The surface this binder covers is mostly a set of β-strands and their neighboring loops, with hydrophobic side chains lying among polar and charged ones. It belongs to the type IV pilus assembly protein PilZ from Gallaecimonas, or possibly one domain of it. The binder is a 116-residue nanobody, numbered sequentially along its chain. Every structure and binding effect here is a prediction, and nothing has been measured.

Target: MVERSRFIQFVGNTPVRLCKGERCWDFSLLDLSLQGAVIGGALPSELLIGDHATLSLRLPEGDAFILMHTQIRFLQEGRLGVECLSICPDSSGHLKRMAALYLGSTNWLYRDCFTLWEDQW

Starting nanobody: EVQLVESGGGQVETGGSLRLSCQASGSTSSISLSAWFRQRPGKEREFVATIYASDNSPTYGSSVKGRFTISRDNAKSTVYLQMNSLKPEDTAVYYCYAATDPGHSWGQGTQVTVSS

The predicted pose of the binder on its target:
């Protein structure tokens, strides 16, 4: 039996890389869905809301390499929210398989992951 | 606007080697990472290898790690996949991929066939 909190604990703190052109920065994964991701770390001044960037990461179990073209939605206090514009089909298959394994369905992946993380201050 | 052209595919016997090439043209300075994917008969397209433009660091799928090597030649805007110790299971159409800002590009694919 797998609960949604176990999926978050499983993927949380996974190293991720965000690239804008030839420049890349490393972050920690805070949350992930098919709608996007929330990542944490020091916020480089080169990254701005509206920027396009490529998110990549290897999930800690198996050969799940996630590759996502994104647009930055928010930058707040060590948090960076990126909206998924497109995802490699192989990546979406891996993510759905992991969600089915840990949560018993893929429905949780379709949620808006930004609601808990986007600061309203 | 990046165009990708793969080459180097073909037929090889089990245990043999092939080297795939992917030449990029257009706005190649916008490429943040390059990758190879493959589609085996009757299966979904799967990840094979990536290489990041920032530091040339590679990542591999578990089924090819130790046998395949991805590399770049920046002067030629070309990414290579050296495939050693080939197995019949490596038979697939191999696709080059480049992540750009704001989009991505795929090549048309090149067939690799590994015979017994």

Each variant is built on, and compared with, the best design so far, called the reference. Mutations are always in the binder.

## Position 104 in CDR3

The binder's His104 only grazes the target's Ser86. What does His104Ser do?

The variant is more likely to bind, by the model, and becomes the reference. Ser104 has no lasting contact with the target, so the benefit may come from removing a bulky ring that contributed little.

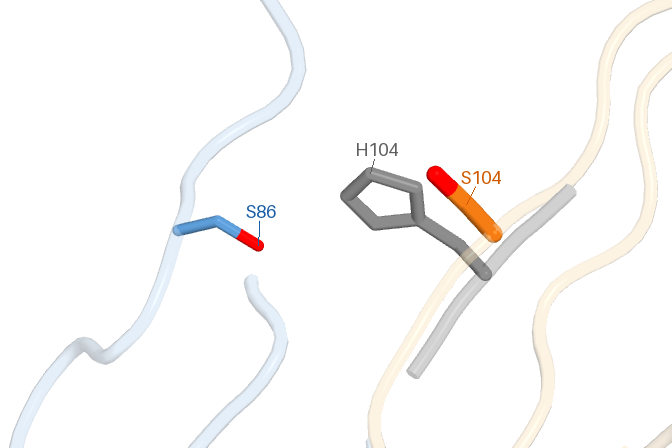
His104Ser near target Ser86, with the old side chain gray, the new one orange and target residues blue. The close-ups each come from a single predicted structure, whose polar contacts are dashed; some don't hold up in repeat predictions, and the text doesn't count them.

## An amide in CDR1

Ser32 rests against the target's Cys19. Does Ser32Asn change the picture?

Predicted binding is about the same, and the reference stays. Asn32 keeps the Cys19 contact and adds a hydrogen bond to target Thr54, while binder Phe37 loses its packing against Leu67. An extra hydrogen bond need not be a net gain.

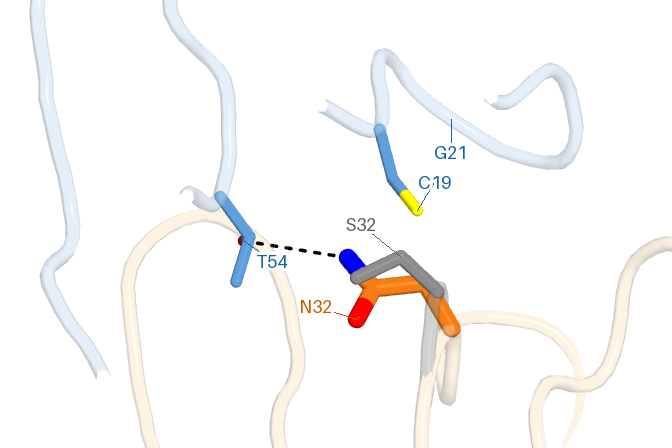
Ser32Asn with target Cys19, Gly21 and Thr54.

## A ring and a longer acid

Ser32 lies on the target's Cys19, and Asp55 in CDR2 forms a salt bridge with its Arg17. How does Ser32His/Asp55Glu fare?

The pair is computed to be strongly unfavorable, and the model cannot place the binder with confidence. Histidine may crowd Cys19, or glutamate may be too long for the salt bridge, but the two effects cannot be separated.

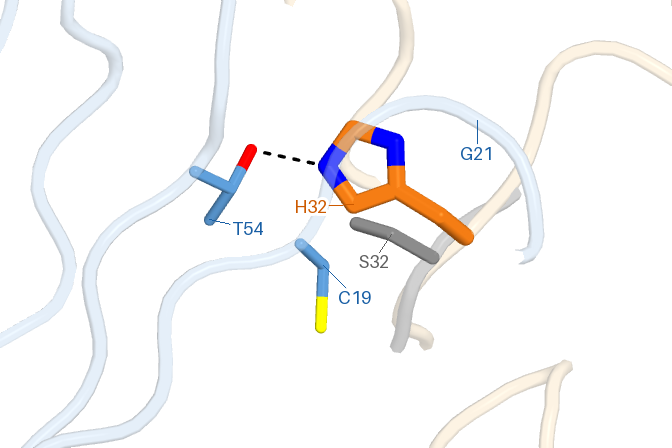
Ser32His with target Cys19, Gly21 and Thr54.

## Two hydroxyls in CDR2

What follows from Thr50Asn/Ser57Leu, given that Thr50 packs against the target's Phe65 and Ser57 hydrogen-bonds to its Arg17?

By the model, this variant is less likely to bind, and its position on the target is uncertain. Asparagine lacks threonine's methyl group, a natural partner for an aromatic ring, and leucine's side chain cannot hydrogen-bond. Either could be responsible.

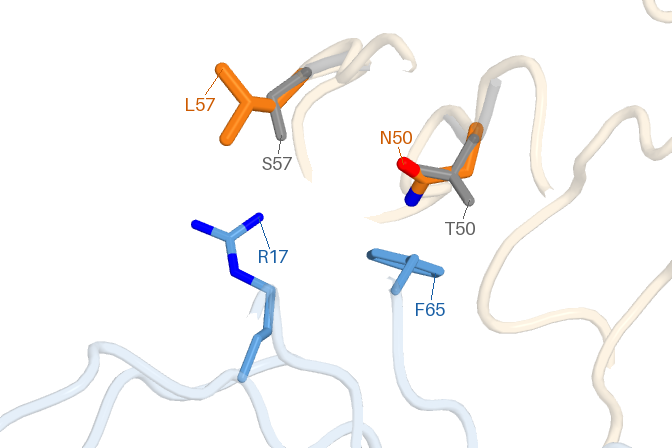
Thr50Asn/Ser57Leu with target Arg17 and Phe65.

## Threonine at 52

Tyr52 in CDR2 lies against the target's Arg17, Cys19 and Ser56, and hydrogen-bonds to Ser56. What happens with Tyr52Thr?

This single mutation is computed to be highly unfavorable, leaving no reliable binding arrangement. Threonine keeps a hydroxyl, but probably has neither the reach to bring it to Ser56 nor the surface to cover what the ring covered.

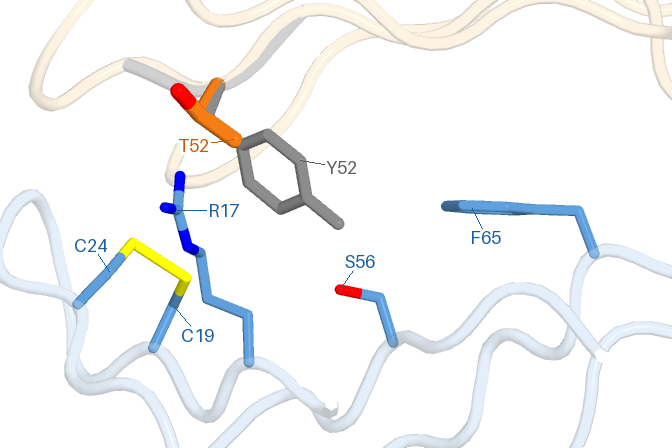
Tyr52Thr, laid onto the earlier design's pose, with target Arg17, Cys19, Ser56 and Phe65.

## Positions 101 and 103

In CDR3, Asp101 touches the target's His52 and hydrogen-bonds to the backbone of Gly21, while Gly103 hardly meets His69. Which way does Asp101Ser/Gly103Tyr go?

The model makes this variant more likely to bind, and both mutations enter the reference. Ser101 packs against His52 and Ala53 and bonds to the Ala53 backbone. Target His69 gains hydrogen bonds from the Tyr103 backbone and from Ser104, although Phe37 loses contact with Leu67. Replacing a flexible glycine may steady the loop, but neither mutation is tested alone.

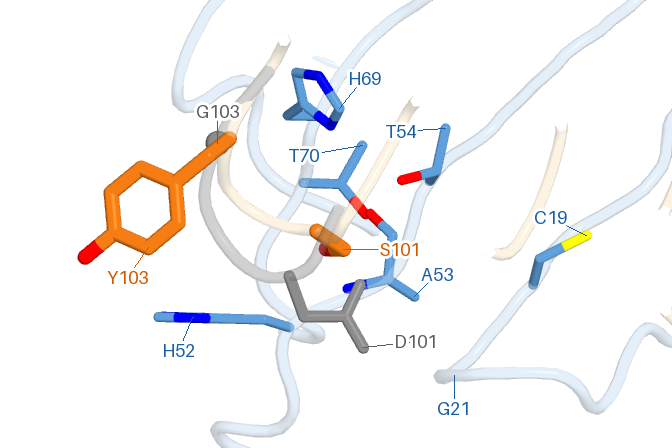
Asp101Ser/Gly103Tyr with target Gly21, His52, Ala53 and His69.

## Serine at 52, glutamate at 104

Tyr52 still covers the target's Arg17, Cys19 and Ser56, and Ser104 now hydrogen-bonds to its His69. What about Tyr52Ser/Ser104Glu?

Binding becomes far less likely, by the model, and no dependable structure of the complex emerges. Since threonine at 52 was very costly by itself, losing the ring could explain this result. It says little about glutamate at 104.

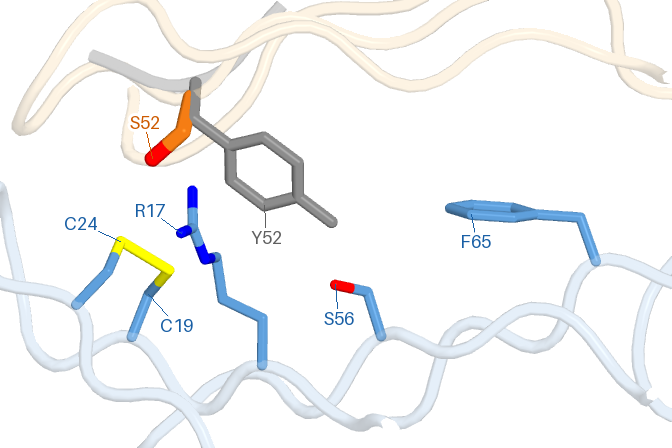
Tyr52Ser with target Arg17, Cys19, Ser56 and Phe65.

## CDR1 and CDR3 together

Ser32 touches the target's Cys19, Ser101 contacts its His52 and Ala53, and Pro102 leans on His52. How does Ser32Asn/Ser101Asp/Pro102Arg compare?

The combination is computed to be favorable, and all three mutations are carried forward. Asn32 stays on Cys19. The restored Asp101 packs against Lys20 and His52, bonds to the Gly21 backbone, and uses its own backbone to bond to Thr54 and His69, as Thr100 now does too. Arg102 both packs against and hydrogen-bonds to His52. In the framework, Arg45 gains a salt bridge with target Asp90, while binder Tyr97 loses a hydrogen bond to His69.

Ser32Asn alone made little difference earlier, which points toward CDR3. Removing proline frees a backbone NH and may let the loop settle against the strands, though no variant isolates that effect.

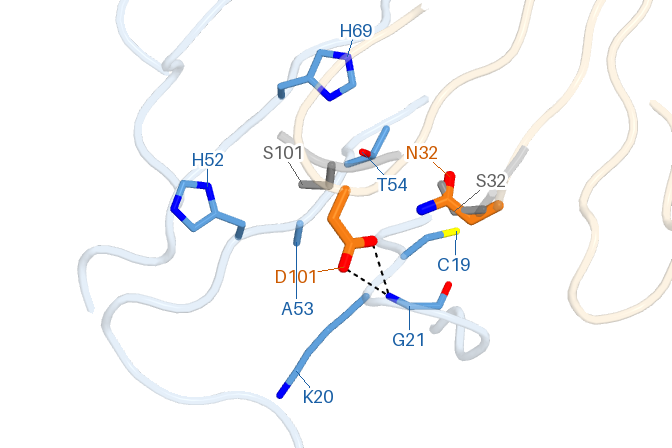
Ser101Asp and Ser32Asn with target Cys19, Lys20, Gly21, His52, Thr54 and His69.

## Threonine at 29, lysine at 104

Ser29 just brushes the target's Glu22, while Ser104 bonds to its His69 through both backbone and side chain. What is the effect of Ser29Thr/Ser104Lys?

This variant is much less likely to bind, by the model. Thr29 remains marginal, and Lys104 merely lies against His69, without the hydrogen bonds. The binder's Phe37 and Tyr97 pick up packing with Leu67 and Cys88 respectively, but the Arg45 salt bridge to Asp90 disappears. Lysine is the likelier cause, perhaps being too long to sit where serine did.

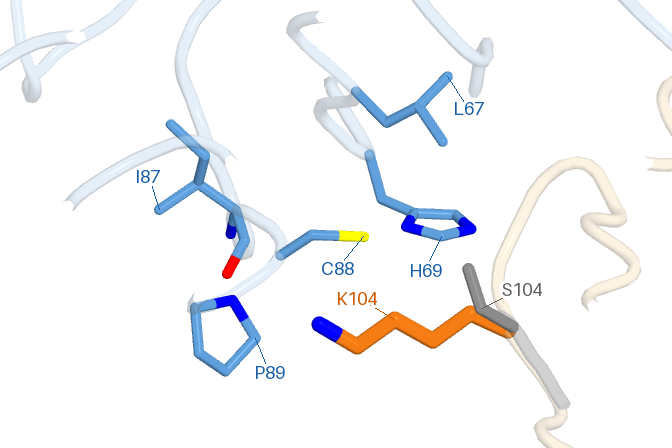
Ser104Lys with target Leu67, His69 and Cys88.

## Two tyrosines in CDR3

Ala99 skims the target's Thr54, Leu67 and His69, and Arg102 packs against and bonds to its His52. Where does Ala99Tyr/Arg102Tyr lead?

The model finds the pair unfavorable. Tyr99 packs against all three neighbors, and binder Phe37 and Thr59 gain contacts with Leu67 and Phe65 respectively. However, Tyr102 touches His52 without a hydrogen bond, Tyr97 leaves Leu67, and Ser104 loses its side-chain bond to His69. The added packing seems not to repay what is displaced.

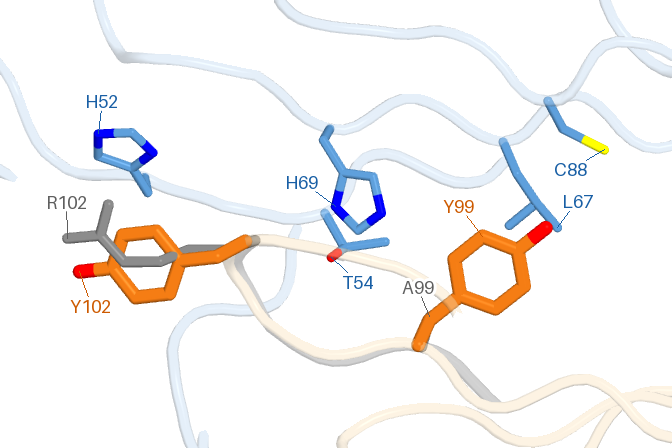
Ala99Tyr/Arg102Tyr with target His52, Thr54, Leu67 and His69.

## Alanine at 54

The binder's Ser54 sits against the target's Cys24. What does Ser54Ala bring?

The mutation is computed to be roughly neutral and is not kept. Alanine makes the same contact, suggesting that the hydroxyl adds little.

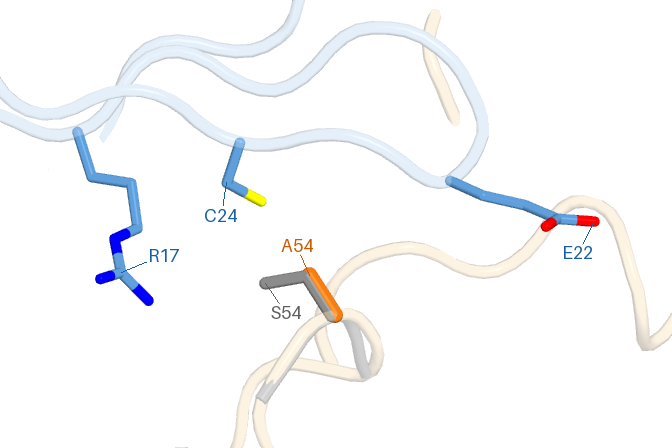
Ser54Ala with target Arg17, Glu22 and Cys24.

## Valine at 100

Thr100 hydrogen-bonds through its backbone to the target's Thr54 and His69. How does Thr100Val turn out?

By the model, binding is about as likely as before, so threonine stays. Val100 keeps the backbone bonds, and Asn32 gains a bond to Thr54. Valine has nearly threonine's shape, which probably preserves the course of the loop.

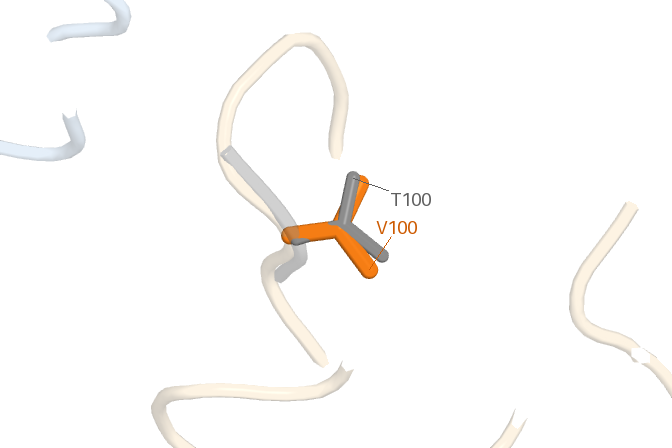
Thr100Val, with no target residue close enough to be drawn.

## Along the CDR2 loop

Ser54 touches the target's Cys24, Asn56 has no stable partner on the target, and Ser57 bonds to its Arg17. What comes of Ser54Ala/Asn56Gly/Ser57Lys?

The computed outlook hardly moves, and the reference stands. Ala54 packs against Arg23 as well as Cys24, Gly56 stays out of contact, and Lys57 puts a positive charge near Arg17. Like charges repel, but a flexible lysine at an edge may let water soften the cost.

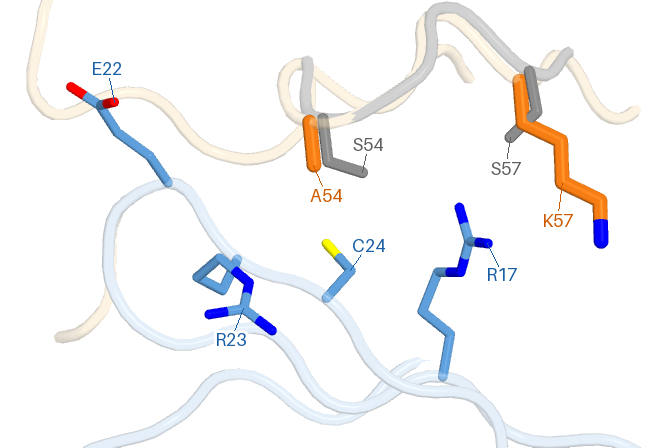
Ser54Ala and Ser57Lys with target Arg17, Glu22, Arg23 and Cys24.

## Threonine at 32, histidine at 104

With Asn32 on the target's Cys19 and Ser104 bonded to its His69, what should we expect of Asn32Thr/Ser104His?

The variant is computed to be very unfavorable, with no trustworthy placement on the target. Histidine's return may disrupt the close approach to His69, consistent with the earlier preference for serine. The branched threonine could also contribute.

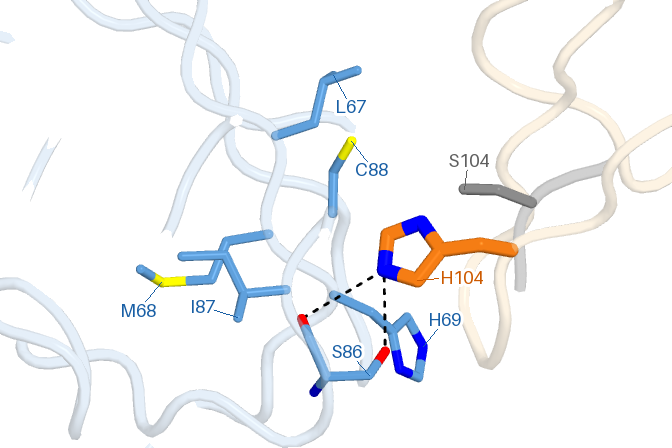
Ser104His with target Leu67, His69, Ser86 and Cys88.

## Two leucines

Tyr52 packs against the target's Arg17 and Cys19 and bonds to Ser56, while Arg102 engages its His52. What does Tyr52Leu/Arg102Leu do?

The model makes binding far less likely and cannot settle on a convincing complex. Leucine offers hydrophobic bulk, but neither a flat ring nor a hydrogen-bonding side chain. The result fits the other replacements of Tyr52, although Arg102Leu may share the blame.

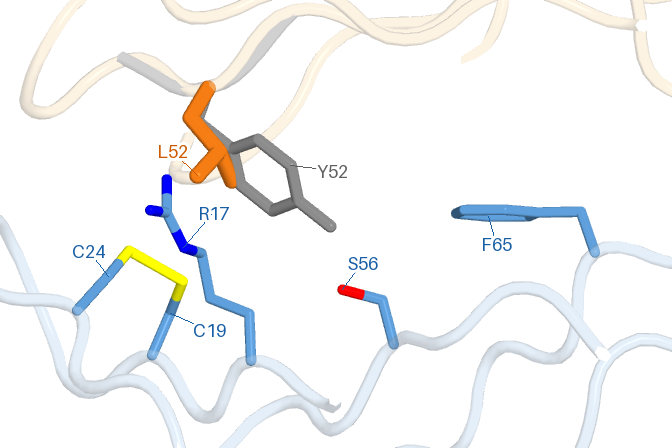
Tyr52Leu, laid onto the earlier design's pose, with target Arg17, Cys19, Ser56 and Phe65.

## Positions 54, 101 and 103

Ser54 touches the target's Cys24, Asp101 contacts its Lys20, Gly21, His52, Thr54 and His69, and the Tyr103 backbone bonds to His69. How does Ser54Asn/Asp101Gly/Tyr103Trp fare?

Together these are computed to be strongly unfavorable. Asn54 keeps the Cys24 contact, but Gly101 and Trp103 only graze the target, and Ser104 loses its backbone bond to His69. CDR3 appears to have loosened, whether through glycine's flexibility, tryptophan's bulk or both.

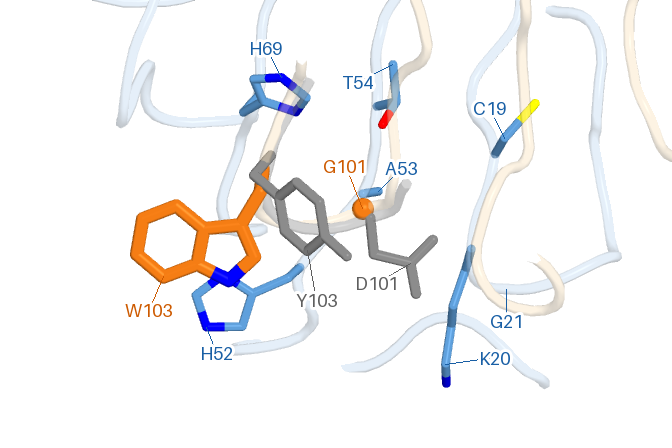
Asp101Gly and Tyr103Trp with target Lys20, Gly21, His52, Thr54 and His69.

## Lysine at 57

Ser57 hydrogen-bonds to the target's Arg17. What happens with Ser57Lys by itself?

Predicted binding is essentially unchanged, and serine stays. Lys57 again sits near the like-charged Arg17, and Tyr103 loses its backbone bond to His69. The contacts do not explain why this costs so little, but the Ser57 hydrogen bond appears dispensable.

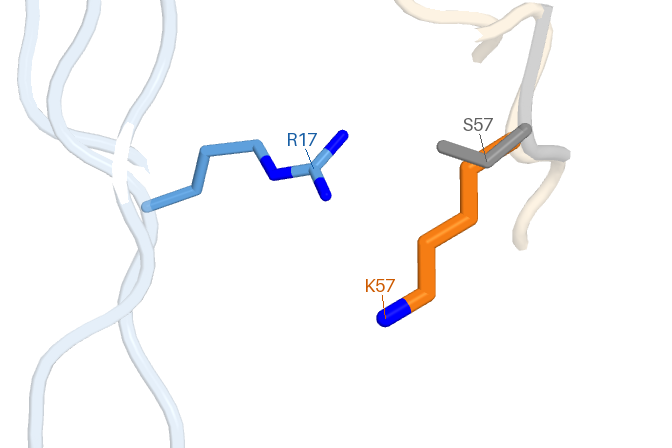
Ser57Lys beside target Arg17.

## What this surface asks of a binder

The best design overall is the reference established by Ser32Asn/Ser101Asp/Pro102Arg. It differs from the start by Ser32Asn/Pro102Arg/Gly103Tyr/His104Ser and is far more likely to bind, by the model, although its predicted interface is only moderately confident.

Final nanobody: EVQLVESGGGQVETGGSLRLSCQASGSTSSINLSAWFRQRPGKEREFVATIYASDNSPTYGSSVKGRFTISRDNAKSTVYLQMNSLKPEDTAVYYCYAATDRYSSWGQGTQVTVSS

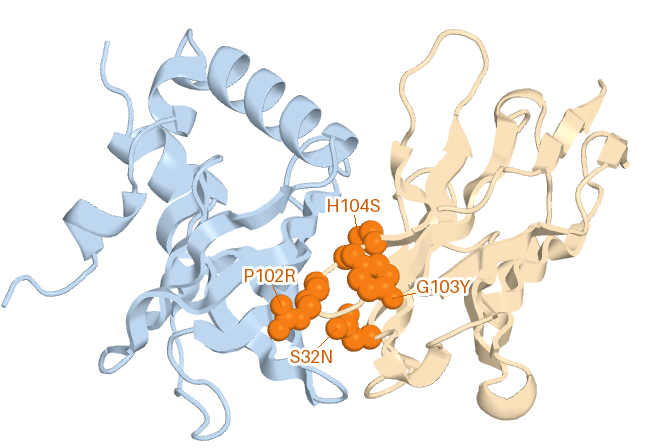
The final complex, with the target pale blue, the binder pale orange and side chains that differ from the start as orange spheres.

The predictions favor two anchors. One is binder Tyr52, with its ring on the target's Arg17 and Cys19 and its hydroxyl reaching Ser56. The other is CDR3 from 100 to 104, hydrogen-bonded largely through its backbone to target Thr54 and His69. That loop does best with aspartate at 101, arginine at 102 against target His52, tyrosine at 103 and a small serine at 104, though only the serine's benefit was isolated.

Around these anchors, binder Leu33 and Tyr97 cover target Leu67, and Phe47 and Thr50 cover Phe65. Binder Glu44, Arg45 and Asp55 pair with target Arg97, Asp90 and Arg17 respectively, although their individual worth is untested. There is room for serine or asparagine at 32, serine or alanine at 54, serine or lysine at 57, and threonine or valine at 100.

The predictions argue most clearly against smaller, nonaromatic residues at 52 and large ones at 104. With less certainty, since these came in combinations, they also discourage glycine at 101 and added aromatic bulk that disturbs the hydrogen bonds of CDR3.